# Sequence changes in a minibinder against a carboxymuconolactone decarboxylase-like protein

The target was a carboxymuconolactone decarboxylase-like domain-containing protein from Alphaproteobacteria. Its site comprised several helical segments and a short loop, with small nonpolar side chains interspersed among polar and charged ones.

Target sequence: MTSEALHTDTYARGKALSEQVNPGMEEALQARYDALVPGLSRTIVDVAYGQFYTRGTVDEKTRLLATVAALAALGGQTRPQLKVNVASARAVGATREEISEIIFQMALYGGLPSMINALNAAIEVFEAEEAADG

Starting binder, 79 residues: MTREEKIKKRFAVIYRLMIKILVKAGVLKSQEEIDELYETFRRLDEKGKLIVVFVELIADPTGADAAASYRRIKEAAAQ

Folding the sequences together gives this model.
């Protein structure tokens, strides 16, 4: 995609993706946050979805695994976001083994305690999958 | 599975994670309360508002105010 095309219709592109993967998300964020931070909900859809996730250079699985790696290395305060992104990676075909291996290697960048905490967060997701399947 | 079915399965996982947070926080103490919350999720889904549960999961990254999240979910289901 060209530089100009990447910055054309970003809200429409972002809204299309966010409604596909997280239907109603903008409206829910608006209700919760926009009175405190005007434009927050639209900015997330326009920027994160319309300008980052829709670039197309890497496939969705690769992007989600990179996000899992980044959150695992950042540690503690990102644990709910890590769980959501592990679940999202699973939904697009990443295996439990792939996710566990990636998290393990993040010990090199975020340390062993952060890596163990991230593995425990991933285990919670895997257990929730088993319960949802049962 | 289709992409749409995989996305729905992901949301089922996310909503179970919310249940676990609420149980750990002492907000839900019985299977009856857990079952009632699943019925609340069903009502939210009928109204197109089930996404509120996802937003509450990510809005409280430490789980420090699980009771407030529970109240907001219940309020959304009542509207």

All structures and outcomes were computed rather than measured, each mutation's effect being deduced from how a predictive model scored the interface.

The starting binder engaged mainly through helices 1 and 3. From helix 1, Arg10 hydrogen-bonded to target Val21, Asn22 and Ser88. From helix 3, Ile51 and Phe54 rested against target Asn22, and Glu56 paired with target Arg32. Each mutant was made from, and compared with, the best design at that point, termed the parent.

1. Arg72Leu, in binder helix 4, ranked far worse than the parent. Arg72 had lain near target Arg32, an apparently repulsive arrangement, yet with leucine the binder could not be placed reliably. The contacts did not explain this loss.

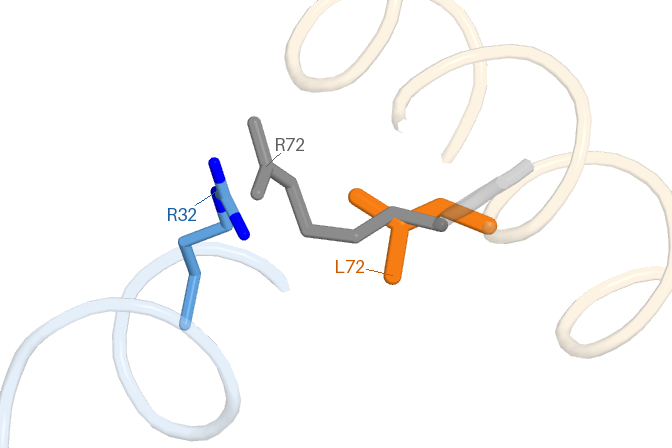
Arg72Leu beside target Arg32, with the old side chain gray, the new one orange and the target blue. Here and below, any dashes link polar atoms that lie close in one sampled model; the text follows the consensus of the predictions, so the two can differ.

2. Ile51Gln with Phe54Ile, both in helix 3, made binding less likely, by the model. Ile51 had packed against target Asn22, Gly24 and Met25, and Phe54 against target Asn22 and Val84. The mutant's pose was uncertain, and neither mutation could be blamed individually.

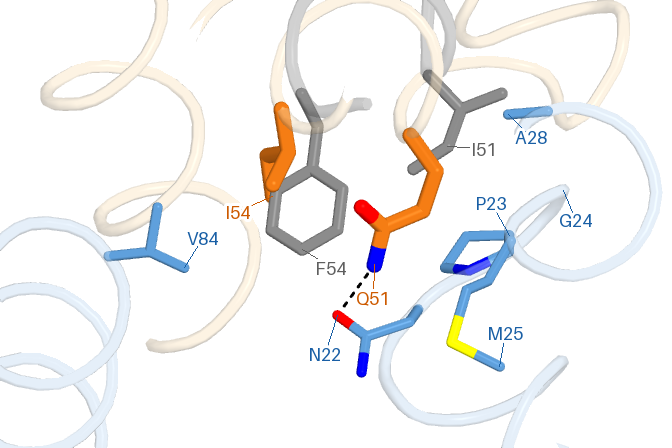
Ile51Gln and Phe54Ile with target Asn22 to Met25, Ala28 and Val84.

3. Arg72Glu was far inferior by the score. Glutamate could in principle have paired with target Arg32, but no dependable pose emerged. Since both removing and reversing the charge fared badly, Arg72 may have served another role, perhaps within the binder's own fold.

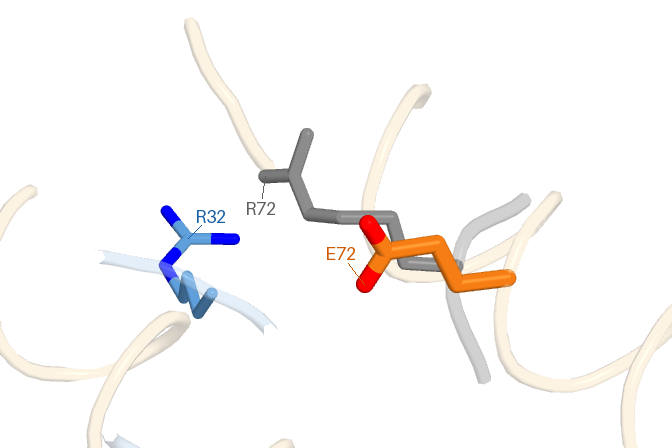
Arg72Glu, overlaid on the parent's pose, near target Arg32.

4. Ile51Gly was predicted to stabilize the complex greatly. Side-chain packing against target Asn22, Gly24 and Met25 gave way to backbone hydrogen bonds from binder Gly51 and Leu50 to the backbone of target Pro23. Removing the branched side chain probably let helix 3 approach the loop, outweighing the loss of salt bridges to target Glu127 and Asp133. This mutant became the parent.

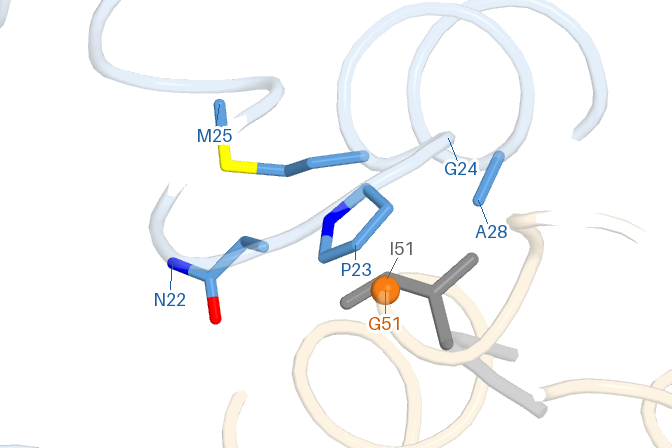
Ile51Gly with target Asn22 to Met25 and Ala28.

5. Phe54Val ranked about level with the parent and was not retained. Valine kept the contacts with target Asn22 and Val84 but no longer reached target Met25, suggesting that the aromatic ring was dispensable.

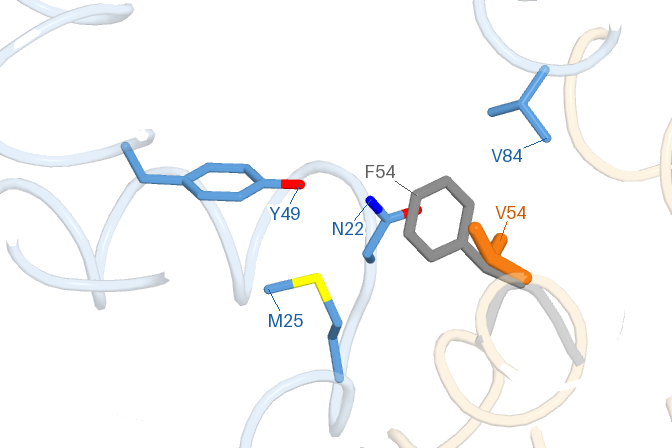
Phe54Val with target Asn22, Met25, Tyr49 and Val84.

6. Phe11Ile, in helix 1, was inferior by the score. Phenylalanine had only grazed target Val21, Asn22 and Pro23, and isoleucine made no persistent contact. Binder Val13 and Ile58 also lost their packing against target Ala87 and Val84, respectively, so the ring may have helped seat both helices.

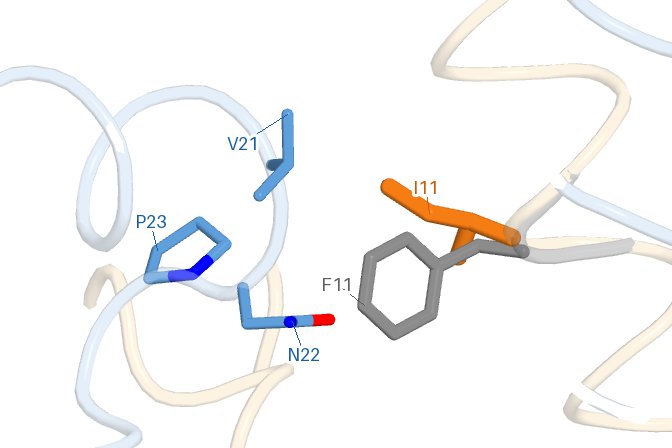
Phe11Ile beside target Val21, Asn22 and Pro23.

7. Combining Val13Ala in helix 1 with Glu56Gly in helix 3 left the binder far less likely to bind, by the model. Valine had rested on target Ala87 and Glu129, whereas alanine merely brushed target Ala128 and Glu129. Glycine forfeited the salt bridge to target Arg32 and may have loosened the helix. Either mutation could have dominated.

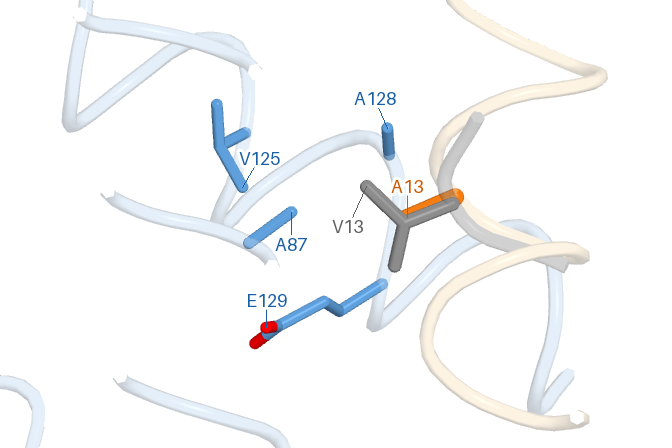
Val13Ala with target Ala87, Val125, Ala128 and Glu129.

8. The helix 1 pair Arg10Lys and Arg16Gln ranked better. Lys10 preserved the hydrogen bonds to the target's Val21 backbone and Asn22, while giving up the bond to its Ser88 and the packing on its Ala87. Gln16 lay against target Ala128, Ala131 and Ala132, as arginine had. Smaller side chains may have suited these surfaces, although the contacts showed no clear cause. Both mutations were carried forward, their contributions unresolved.

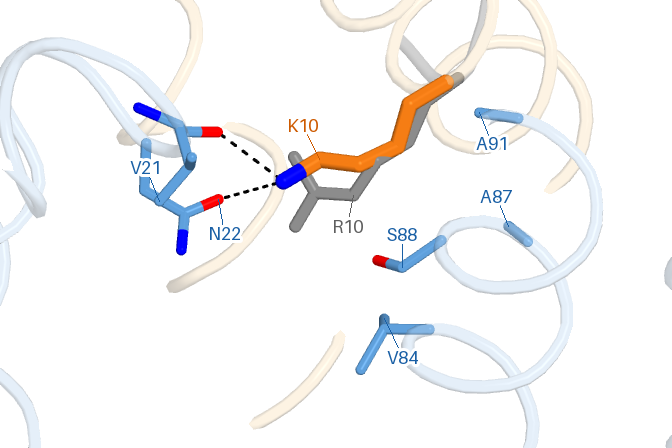
Arg10Lys with target Val21, Asn22, Ala87 and Ser88.

9. Pro61Trp, in the loop after helix 3, was predicted to destabilize the complex. Contact with target Pro80 was exchanged for contact with target Gln77. The bulky indole probably could not compensate for proline's compact fit or its restraint of the loop.

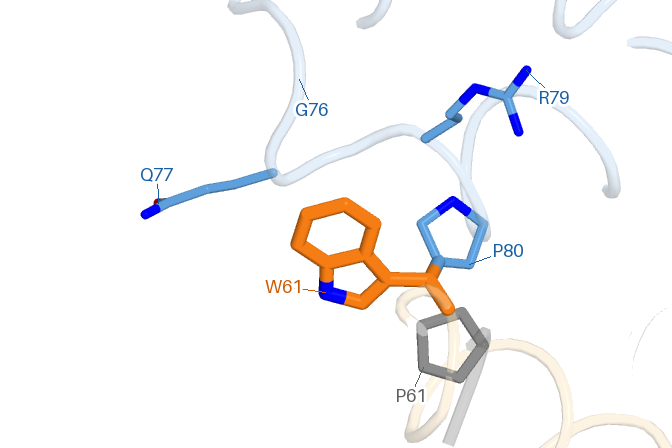
Pro61Trp with target Gln77, Arg79 and Pro80.

10. Leu50Ala, in helix 3, was superior by the score and gave the next parent. Both leucine and alanine made only marginal contact with target Pro23, leaving the gain unexplained, though less bulk beside binder Gly51 may have eased the approach to the loop.

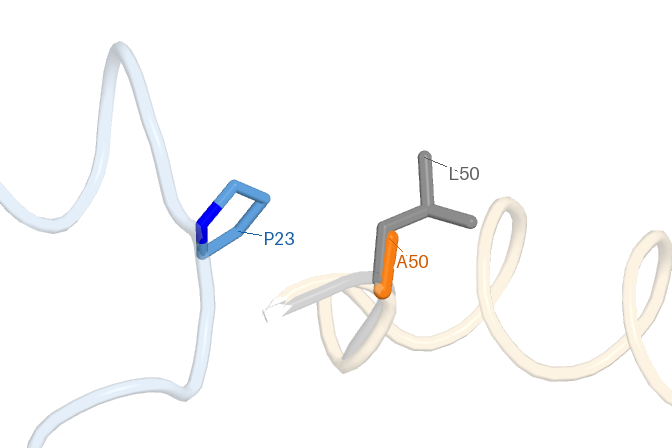
Leu50Ala beside target Pro23.

11. Glu56Tyr left the ranking essentially unchanged, and the parent was kept. Tyrosine packed against target Arg32 in place of the salt bridge. An aromatic ring can associate favorably with a guanidinium group, which may have offset the lost ion pair.

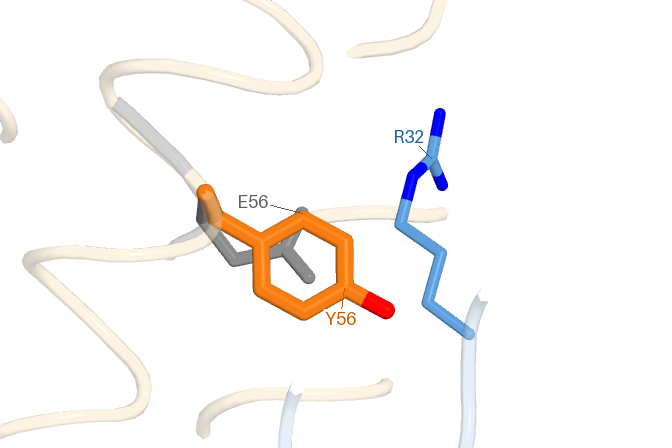
Glu56Tyr beside target Arg32.

12. With Val13Arg, the binder ranked worse. Arginine gained a salt bridge to target Glu129, but lost valine's packing on target Ala87 and came close to the positive target Arg90. Repulsion and poorer fit plausibly outweighed the new pairing.

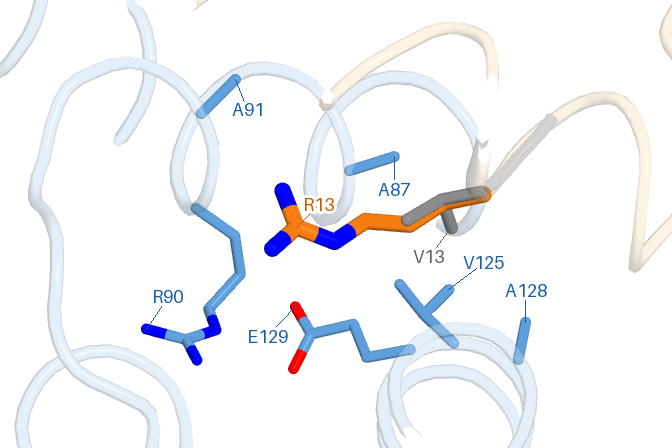
Val13Arg with target Ala87, Arg90 and Glu129.

13. Phe54Leu together with Glu56Phe was predicted to destabilize the complex severely. Leu54 still touched target Asn22, Met25 and Val84, but Phe56 lost the salt bridge to target Arg32 and, unlike tyrosine, found no lasting contact. Neighboring helix 3 residues also lost some packing. This pointed toward position 56, although the mutations were not tested separately.

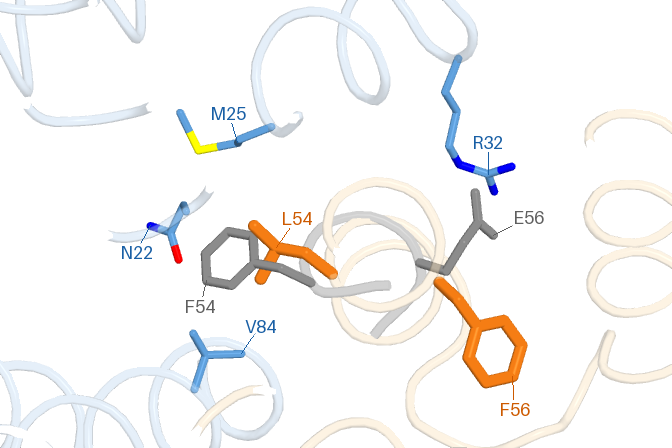
Phe54Leu and Glu56Phe with target Asn22, Met25, Arg32 and Val84.

14. Glu56Arg made binding far less likely, by the model. The acidic partner of target Arg32 became a like charge, and the binder had no well-defined placement. Electrostatic repulsion was the probable cause.

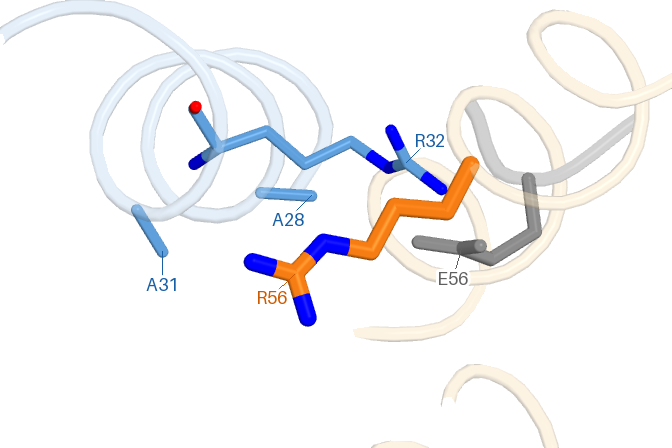
Glu56Arg, overlaid on the parent's pose, with target Ala28, Ala31 and Arg32.

15. The mutant carrying Ile7Ser and Val13Asn in helix 1 was inferior by the score. Ile7 had packed against target Val21, which serine scarcely reached. Asn13 kept valine's contacts, touched target Ala128 and hydrogen-bonded to the backbone of target Glu129. The cost may have come from lost packing at position 7, a partly buried amide at position 13, or both.

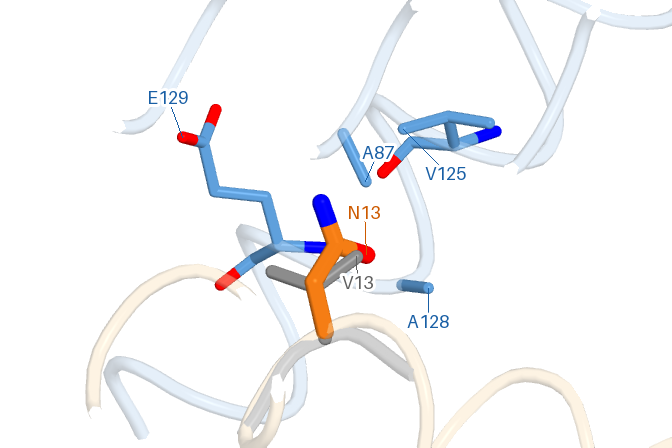
Val13Asn with target Ala87, Val125, Ala128 and Glu129.

16. Gln16Val with Glu56Lys ranked far worse. In the parent, Gln16 had covered target Ala128, Ala131 and Ala132, and Glu56 had paired with target Arg32, but the mutant yielded no trustworthy pose. The resemblance to Glu56Arg implicated charge reversal, without excluding an effect of Val16.

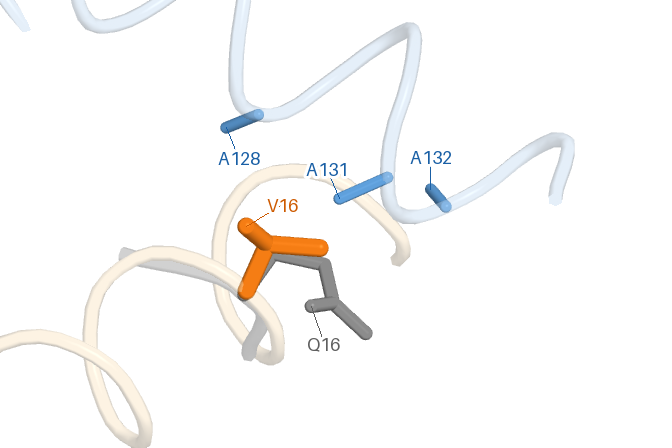
Gln16Val, overlaid on the parent's pose, with target Ala128, Ala131 and Ala132.

The best design overall was mutant 10, which carried Arg10Lys, Arg16Gln, Leu50Ala and Ile51Gly. It ranked far better than the starting binder, and its interface was predicted with confidence.

Final sequence: MTREEKIKKKFAVIYQLMIKILVKAGVLKSQEEIDELYETFRRLDEKGKAGVVFVELIADPTGADAAASYRRIKEAAAQ

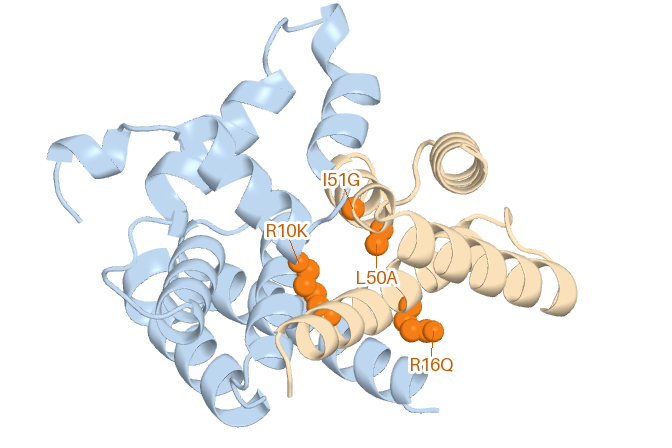
The final complex, with the target pale blue, the binder pale orange and side chains that differ from the start as orange spheres.

Above all, the predictions favored glycine at binder position 51, where the helix 3 backbone hydrogen-bonded to target Pro23, with alanine preferred to leucine at position 50. Binder Phe54, Val55 and Ile58 supplied nonpolar packing, and valine served about equally at position 54. Opposite target Arg32, position 56 suited glutamate or tyrosine, whereas every mutant with a positive charge there fared much worse.

Along helix 1, the predictions favored a hydrogen-bond donor at position 10 reaching target Val21 and Asn22, best as lysine combined with Gln16 over the target's alanine patch. They also favored retaining the binder's nonpolar Ile7, Phe11 and Val13. Changes to avoid included arginine at position 13, tryptophan in place of Pro61, and leucine or glutamate in place of Arg72, despite its proximity to a like charge on the target.